# A nanobody against a YbaB/EbfC protein from Victivallis

The target is a nucleoid-associated protein of the YbaB/EbfC family, from Victivallis.

Target sequence: MSKAKDIQANLKKFKEEMPTMEFSASSAGNLVKVTVSGDFMVKGVEIAPDANLNAAELQEAVLFATNSALIAAKAAAQAKMTEVTGGLGMDLPGIF

Starting nanobody: QVQLVESGGGLVQAGGSLRLSCAASGRTIKILAWGWFRQAPGKEREFVAVVISAVRFTDYAHSVKGRFTISRDNAKNTVYLQMNSLKPEDTAVYYCAVKAFEGGILIDRYWGQGTQVTVSS

Predicted complex (target, then binder):
């Protein structure tokens, strides 16, 4: 009984908190930084103004930083869902 | 073309420790994340731990937090799981997993073949 009420309260917090959280990741040398929200929206891309990358290198850096930030957000969501359910929940689809 | 080789499993008494390793081969891959999962007999595979390559982010299943530590060695393309204070409930086949880029394209996750961990009372 009390655990069910605790889970409901924690689930409400999860739904309210994740969209406001941000996760950032950078490429090698910190030349590209991408920030995403906990609801998996890209919020920003920063490219160092003195980055000396050709187009192919920049494309790879953006892909790496973006997907790293998204994976961090997915991992945080999975951890939060596990905490919310007291270990009763399943893995979120697409974490891996 | 990614191959994952787990090692370090075995039989250990409750309270003991084991260190699992998982090495990835493939020179064109960029690993985004490493994970450890486990599957006990008759149960579904469950998440154990994750480490993200580009950020200092780790996380753990509630049941192992404080006892298990995930780490990685970039030079060896290897992830580790240090398992301390082992309990019989930790008995399972442990799998490592990666999410990676290969040739600039995101590849679905790769799994190892698994390594058995058995914890006796």
């Amino acid at each position: 009984m009390s655990k069910a009420k605790d889970i409901q309260a924690n689930l409400k917090k999860f739904k309210e908190e994740m969209p406001t959280m941000e996760f950032s990741a950078s490429s090698a040398g910190n030349l590209v930084k991408v920030t995403v929200s906990g609801d998996f929206m890209v919020k920003g891309v920063e490219i160092a103004p003195d980055a000396n990358l050709n187009a192919a290198e920049l494309q790879e850096a953006v892909l790496f930083a973006t997907n790293s930030a998204l994976i961090a957000a997915k991992a945080a969501a999975q951890a939060k869902m596990t905490e919310v359910t007291g270990g009763l929940g399943m893995d979120l689809p697409g974490i891996f | 073309q990614v191959q994952l080789v787990e090692s370090g499993g075995g039989l250990v008494q409750a309270g003991g420790s084991l260190r699992l390793s998982c090495a990835a081969s493939g020179r064109t891959i960029k690993i985004l994340a490493w994970g450890w999962f486990r599957q006990a007999p008759g149960k579904e595979r469950e998440f154990v731990a994750v480490v993200i390559s580009a950020v200092r982010f780790t996380d753990y299943a509630h049941s192992v937090k404080g006892r298990f530590t995930i780490s990685r060695d970039n030079a060896k393309n290897t992830v580790y799981l240090q398992m301390n204070s082992l309990k019989p409930e930790d008995t399972a086949v442990y799998y490592c997993a990666v999410k990676a880029f290969e040739g600039g394209i995101l590849i679905d996750r790769y799994w190892g073949q698994g390594t058995q961990v058995t914890v006796s009372s």

The site comprises a helical face running from target E60 to A79, the strand S24 to S26, and the tail ending in F96. Each chain is numbered sequentially, without antibody conventions. All structures and binding effects here are computed rather than measured. Each mutant is compared with its parent, the best design so far, and mutations always belong to the nanobody.

## 1. L32N

L32, in CDR1, rests against target F64 and I71. In the model, L32N appears to impair binding. No reliable pose emerges, but losing leucine's hydrophobic contact may be costly in this background.

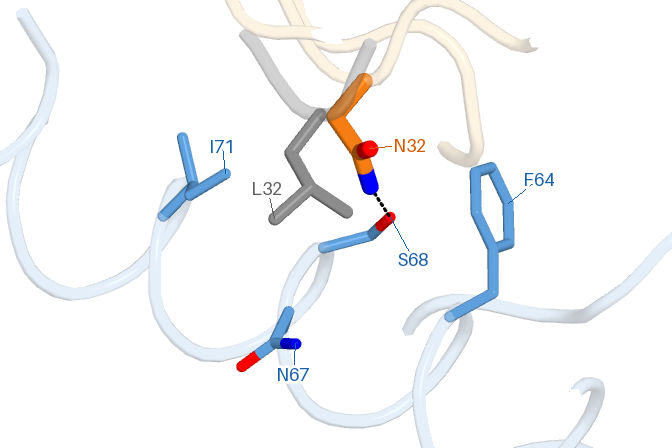
L32N near target F64, N67, S68 and I71, with the old side chain gray, the new one orange and target residues blue. Each close-up shows one of several predicted models, with close polar atoms joined by dashes; the text goes by what most predictions agree on, which may be fewer bonds.

## 2. L32N and R109S

L32N is paired with R109S in CDR3, where arginine lies against target F96 and hydrogen-bonds to its backbone. This mutant is predicted to associate less readily than the parent. Its pose is uncertain, and since L32N alone is unfavorable, serine need not be responsible.

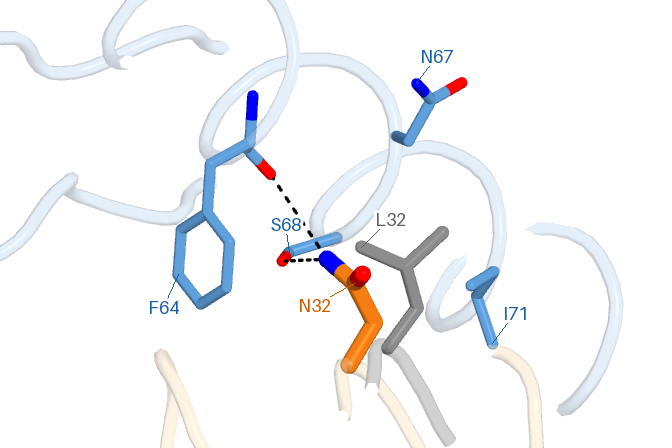
L32N beside target F64, N67, S68 and I71.

## 3. G35D and R109Y

G35D replaces a CDR1 glycine that grazes target F96, while R109Y replaces the arginine bonded to that same residue. According to the prediction, the mutant binds worse. It cannot be placed reliably. A carboxylate beside a phenyl ring could be unfavorable, but the two effects are inseparable.

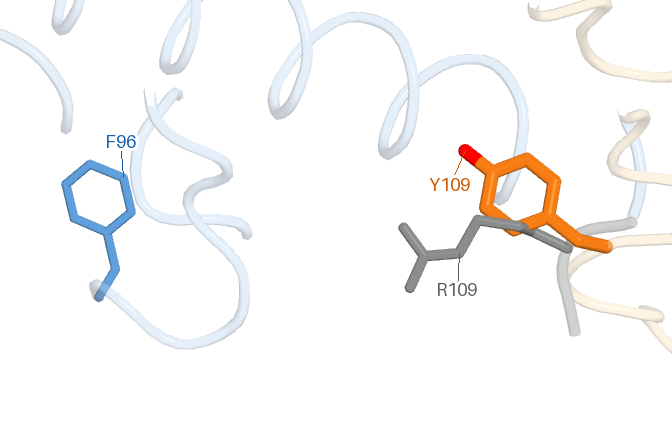
R109Y beside target F96.

## 4. L32S and G104V

L32S shortens the leucine against target F64 and I71, and G104V enlarges a CDR3 glycine that brushes target L63. The computed change in binding is a decrease, with no dependable pose. Lost hydrophobic surface or a crowded loop could be responsible, and the starting design remains the parent.

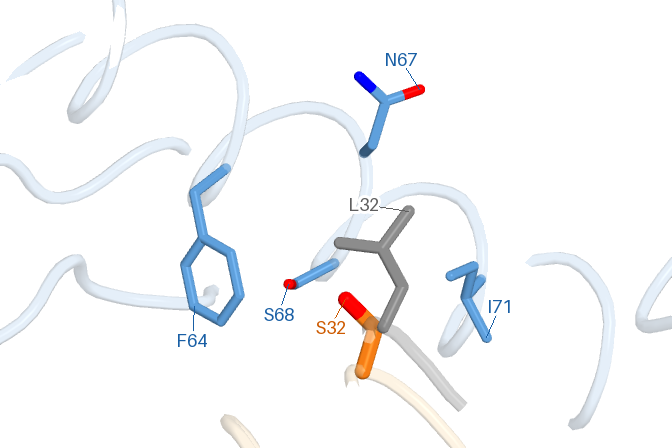
L32S beside target F64, N67, S68 and I71.

## 5. I107P

I107, in CDR3, has no persistent contact with the target. As modeled, I107P appears to enhance binding, and it is carried forward. Proline makes no lasting contact here either, so any benefit is probably indirect, perhaps through a stiffer loop.

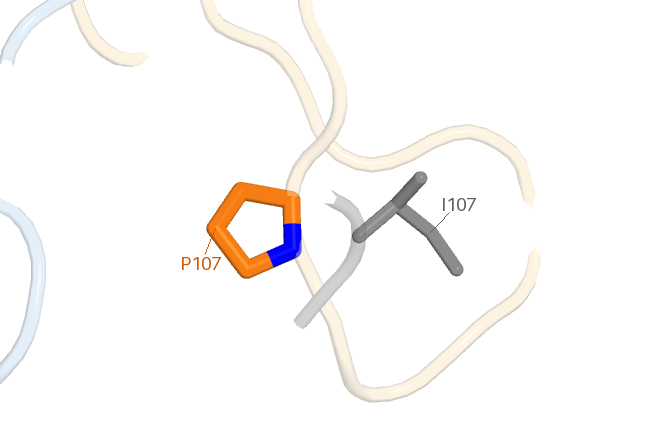
I107P, with no target residue close enough to draw.

## 6. V55A

V55, in CDR2, leans on A25 of the target strand. The V55A mutant is expected to associate more readily and becomes the parent. Alanine only skims target S24, A25, S68 and A72, but its neighbors gain: nanobody A54 forms a backbone-to-backbone hydrogen bond with target S26 and meets F64, while nanobody I52 reaches target S68. The smaller side chain probably lets CDR2 settle closer.

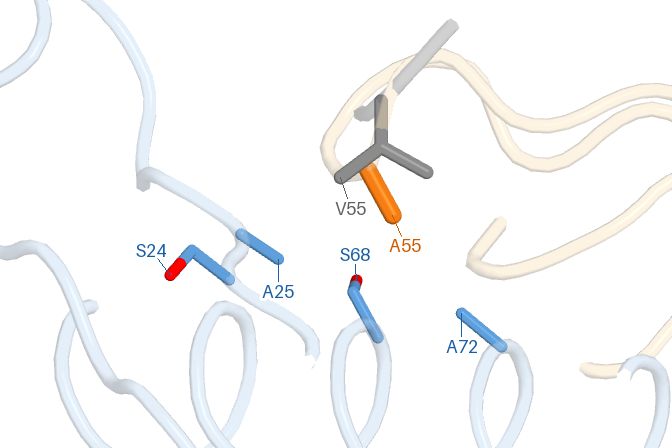
V55A among target S24, A25, S68 and A72.

## 7. A33G

A33, in CDR1, sets its methyl group against target F96. The prediction has A33G binding about as well as the parent, which is retained. Glycine keeps only a faint contact, suggesting that the methyl contributes little.

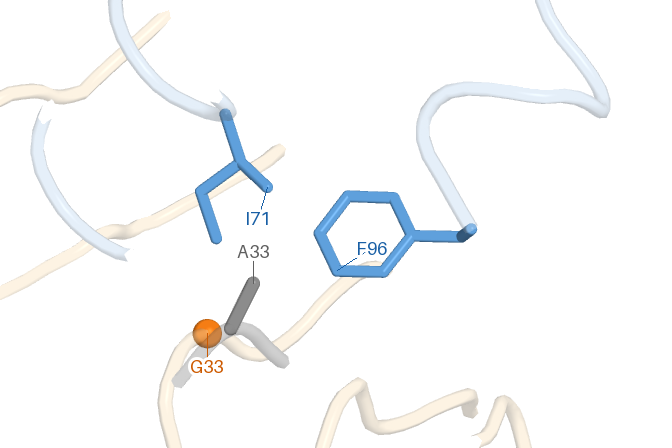
A33G near target I71 and F96.

## 8. L32N and F101M

In this parent, L32 touches target F64, N67, S68 and I71, and F101 in CDR3 touches target L63. With L32N and F101M together, computed binding increases, and both are kept.

N32 retains F64 and I71 and hydrogen-bonds to S68, while flexible M101 spans L63 and F64. L32N alone was unfavorable in the starting design, so its fit may depend on the methionine or the remodeled loops. Neither mutation can take sole credit.

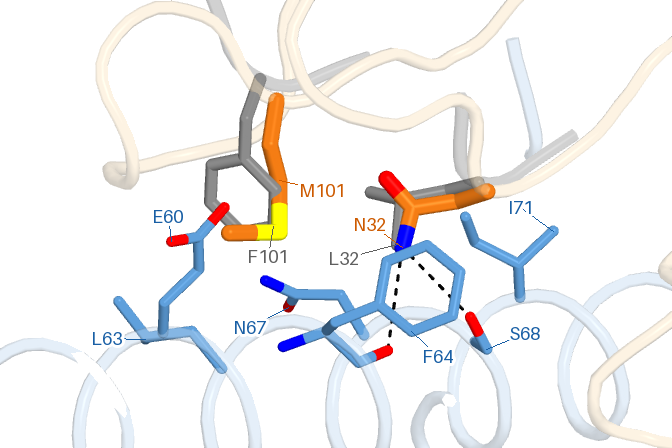
L32N and F101M along target L63, F64, N67, S68 and I71.

## 9. I31M and V98H

I31 in CDR1 lightly touches target F64, and V98 in CDR3 lightly touches target F96. Together, I31M and V98H appear to impair modeled binding severely. No trustworthy pose remains. Such slight contacts explain little, but these branched residues may support the nanobody's own loops.

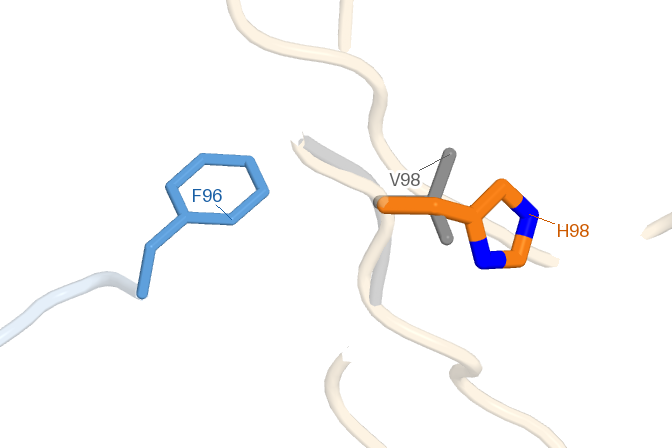
V98H near target F96, with the mutant laid onto the parent's pose.

## 10. N32H and R109Q

N32H replaces the asparagine bonded to target S68, and R109Q the arginine bonded to the backbone of target F96. The mutant is predicted to associate far less readily.

H32 keeps the S68 bond and adds contact with N67, while Q109 touches F96 without bonding. In CDR2, I52, A55 and Y57's predecessor F57 lose contact with target S68, A25 and A72, respectively. The bulkier histidine may displace that loop, though its effect is not isolated.

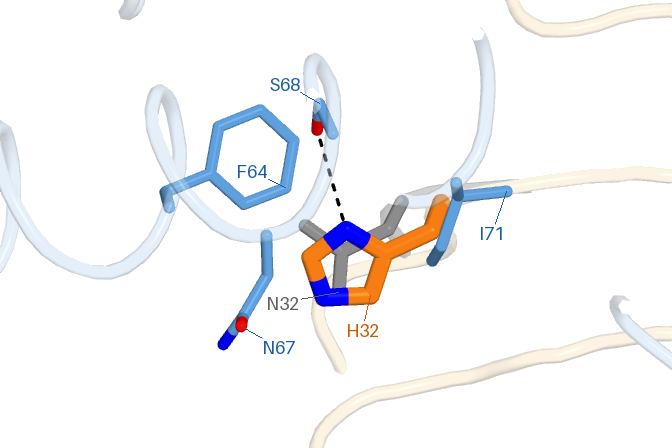
N32H beside target F64, N67, S68 and I71.

## 11. K30R and F57Y

K30 in CDR1 lies against target E60 and F64, and F57 in CDR2 covers target A72, A75 and A76. According to the prediction, the K30R and F57Y mutant binds better, making it the new parent.

Both residues keep these contacts. R30 forms a salt bridge with E60, which lysine made in the starting design but lacks in the parent, and the Y57 hydroxyl plausibly supplies its new hydrogen bond to the A76 backbone. Either may account for the gain.

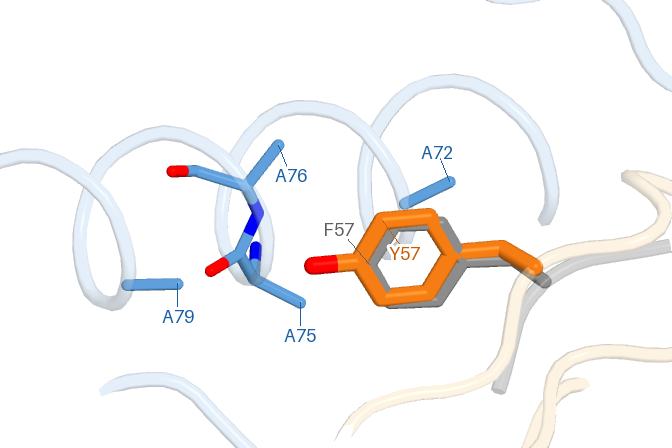
F57Y over target A72, A75, A76 and A79.

## 12. L106G

L106, in CDR3, makes no consistent target contact. For L106G, the computed change is an increase in binding, and the mutation is adopted. Glycine just grazes target L63 and N67, while nanobody R30 loses some packing against E60. These contacts hardly explain the gain, although glycine may ease a turn beside P107.

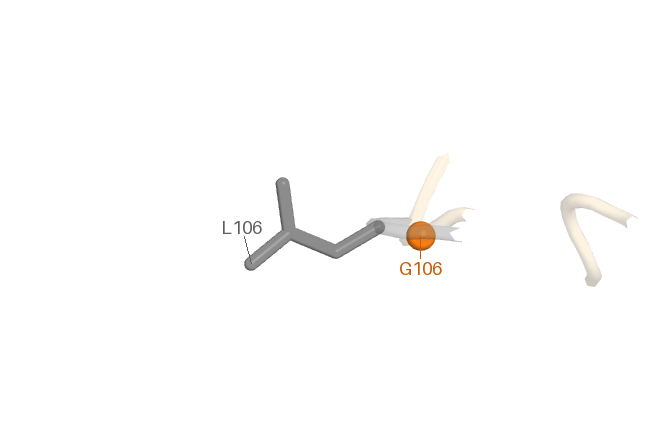
L106G, with no target residue near enough to show.

## 13. R109S

R109 still lies against target F96 and bonds to its backbone. Modeled alone, R109S appears to leave binding essentially unaffected, so the parent stands. Serine keeps the contact without the bond, and nanobody W111 now meets F96, possibly compensating.

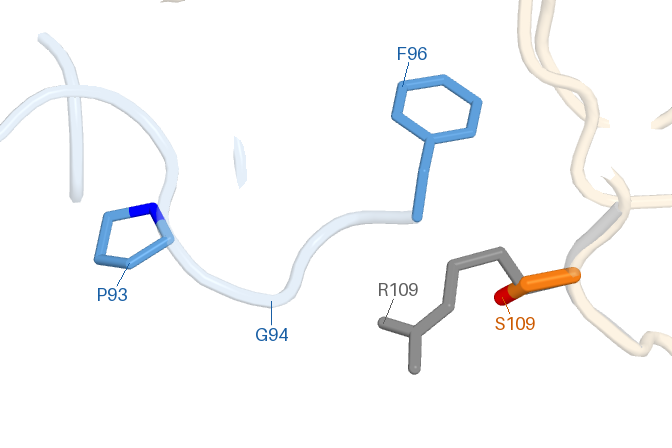
R109S near target P93, G94 and F96.

## 14. Y57W and G106L

Y57W replaces the tyrosine covering target A72, A75 and A76, and G106L restores leucine where glycine skims target L63 and N67. This mutant is expected to associate much less readily.

W57 covers the same alanines but lacks the A76 hydrogen bond, L106 makes no stable contact, and nanobody N32 loses a bond to the target F64 backbone. Undoing L106G probably contributes, so tryptophan's share is unknown.

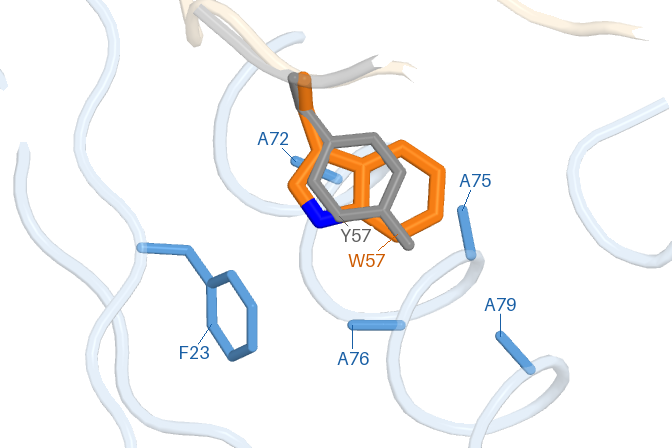
Y57W near target F23, A72, A75, A76 and A79.

## 15. I52V and R109S

I52V trims a CDR2 residue touching target S68, I71 and A72, while R109S removes the arginine bonded to target F96. Predicted binding is about the same, and neither mutation is kept. V52 loses I71, but nanobody A33 picks it up and W111 again meets F96. Neighbors seem able to cover small losses.

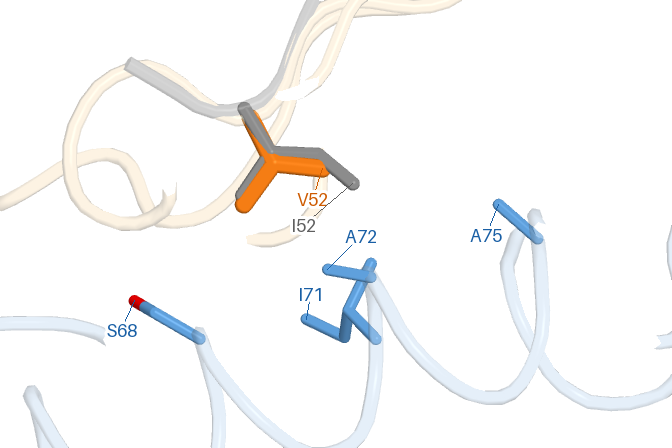
I52V beside target S68, I71, A72 and A75.

## 16. G103N

G103, in CDR3, has no regular target contact. G103N brings no appreciable change in computed binding, leaving the parent in place. Asparagine also stays clear of the target and is probably solvent-exposed, while nanobody A33 gains contact with target I71.

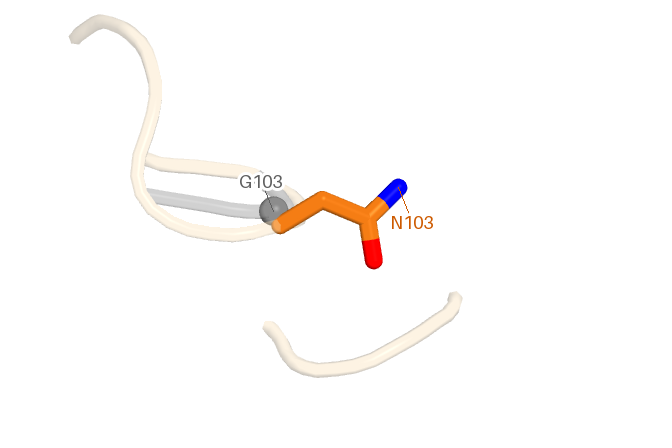
G103N, with no target residue within drawing range.

## 17. G103N and R109S

G103N, away from the target, is combined with R109S, at the arginine bonded to target F96. Modeled binding appears largely unaffected, and the parent is retained. N103 remains disengaged, while S109 and W111 touch F96, consistent with the single mutants.

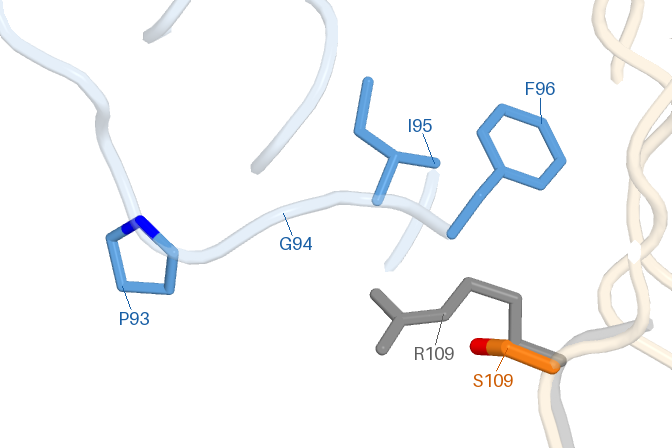
R109S near target P93, G94, I95 and F96.

## What the target asks of a binder

The best design is mutant 12, carrying K30R, L32N, V55A, F57Y, F101M, L106G and I107P. It has a confidently modeled interface and is predicted to bind far better than the start.

Final sequence: QVQLVESGGGLVQAGGSLRLSCAASGRTIRINAWGWFRQAPGKEREFVAVVISAARYTDYAHSVKGRFTISRDNAKNTVYLQMNSLKPEDTAVYYCAVKAMEGGIGPDRYWGQGTQVTVSS

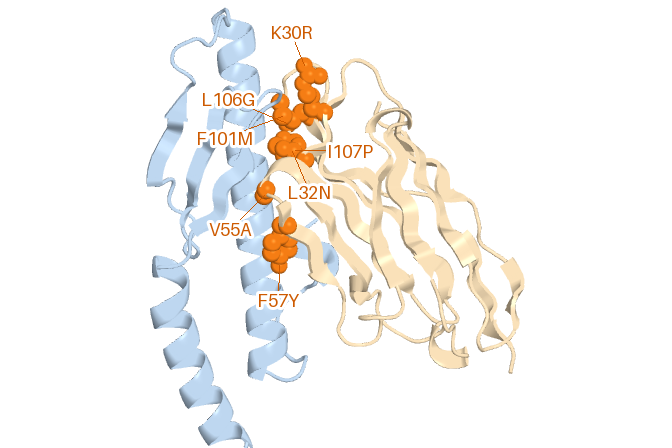
The final complex, with the target pale blue, the nanobody pale orange and side chains differing from the start as orange spheres.

Along the target helix, the predictions favor hydrophobic cover with well-placed polar groups. Nanobody R30 pairs with E60, M101 covers L63 and F64, N32 bonds to S68 and the F64 backbone, and Y57 spans the alanine patch while bonding to A76. These arrived in pairs, and N32 is favored only in its later setting. Position 52 accepts isoleucine or valine.

Near the target strand, the models prefer a small residue at nanobody position 55, which seems to let the A54 backbone reach target S26. In CDR3 they favor G106 and P107, probably for loop shape, although P107 ultimately touches target N67. Target F96 sits among nanobody A33, F37, V50, A97, K99 and R109, but the arginine's hydrogen bond appears dispensable in the late parent.

The predictions discourage isolated L32N in the starting design, L32S with G104V, and G35D with R109Y. The steepest modeled losses come from I31M with V98H, N32H with R109Q, and Y57W with G106L, each of which adds bulk to this closely fitted surface or its supporting loops.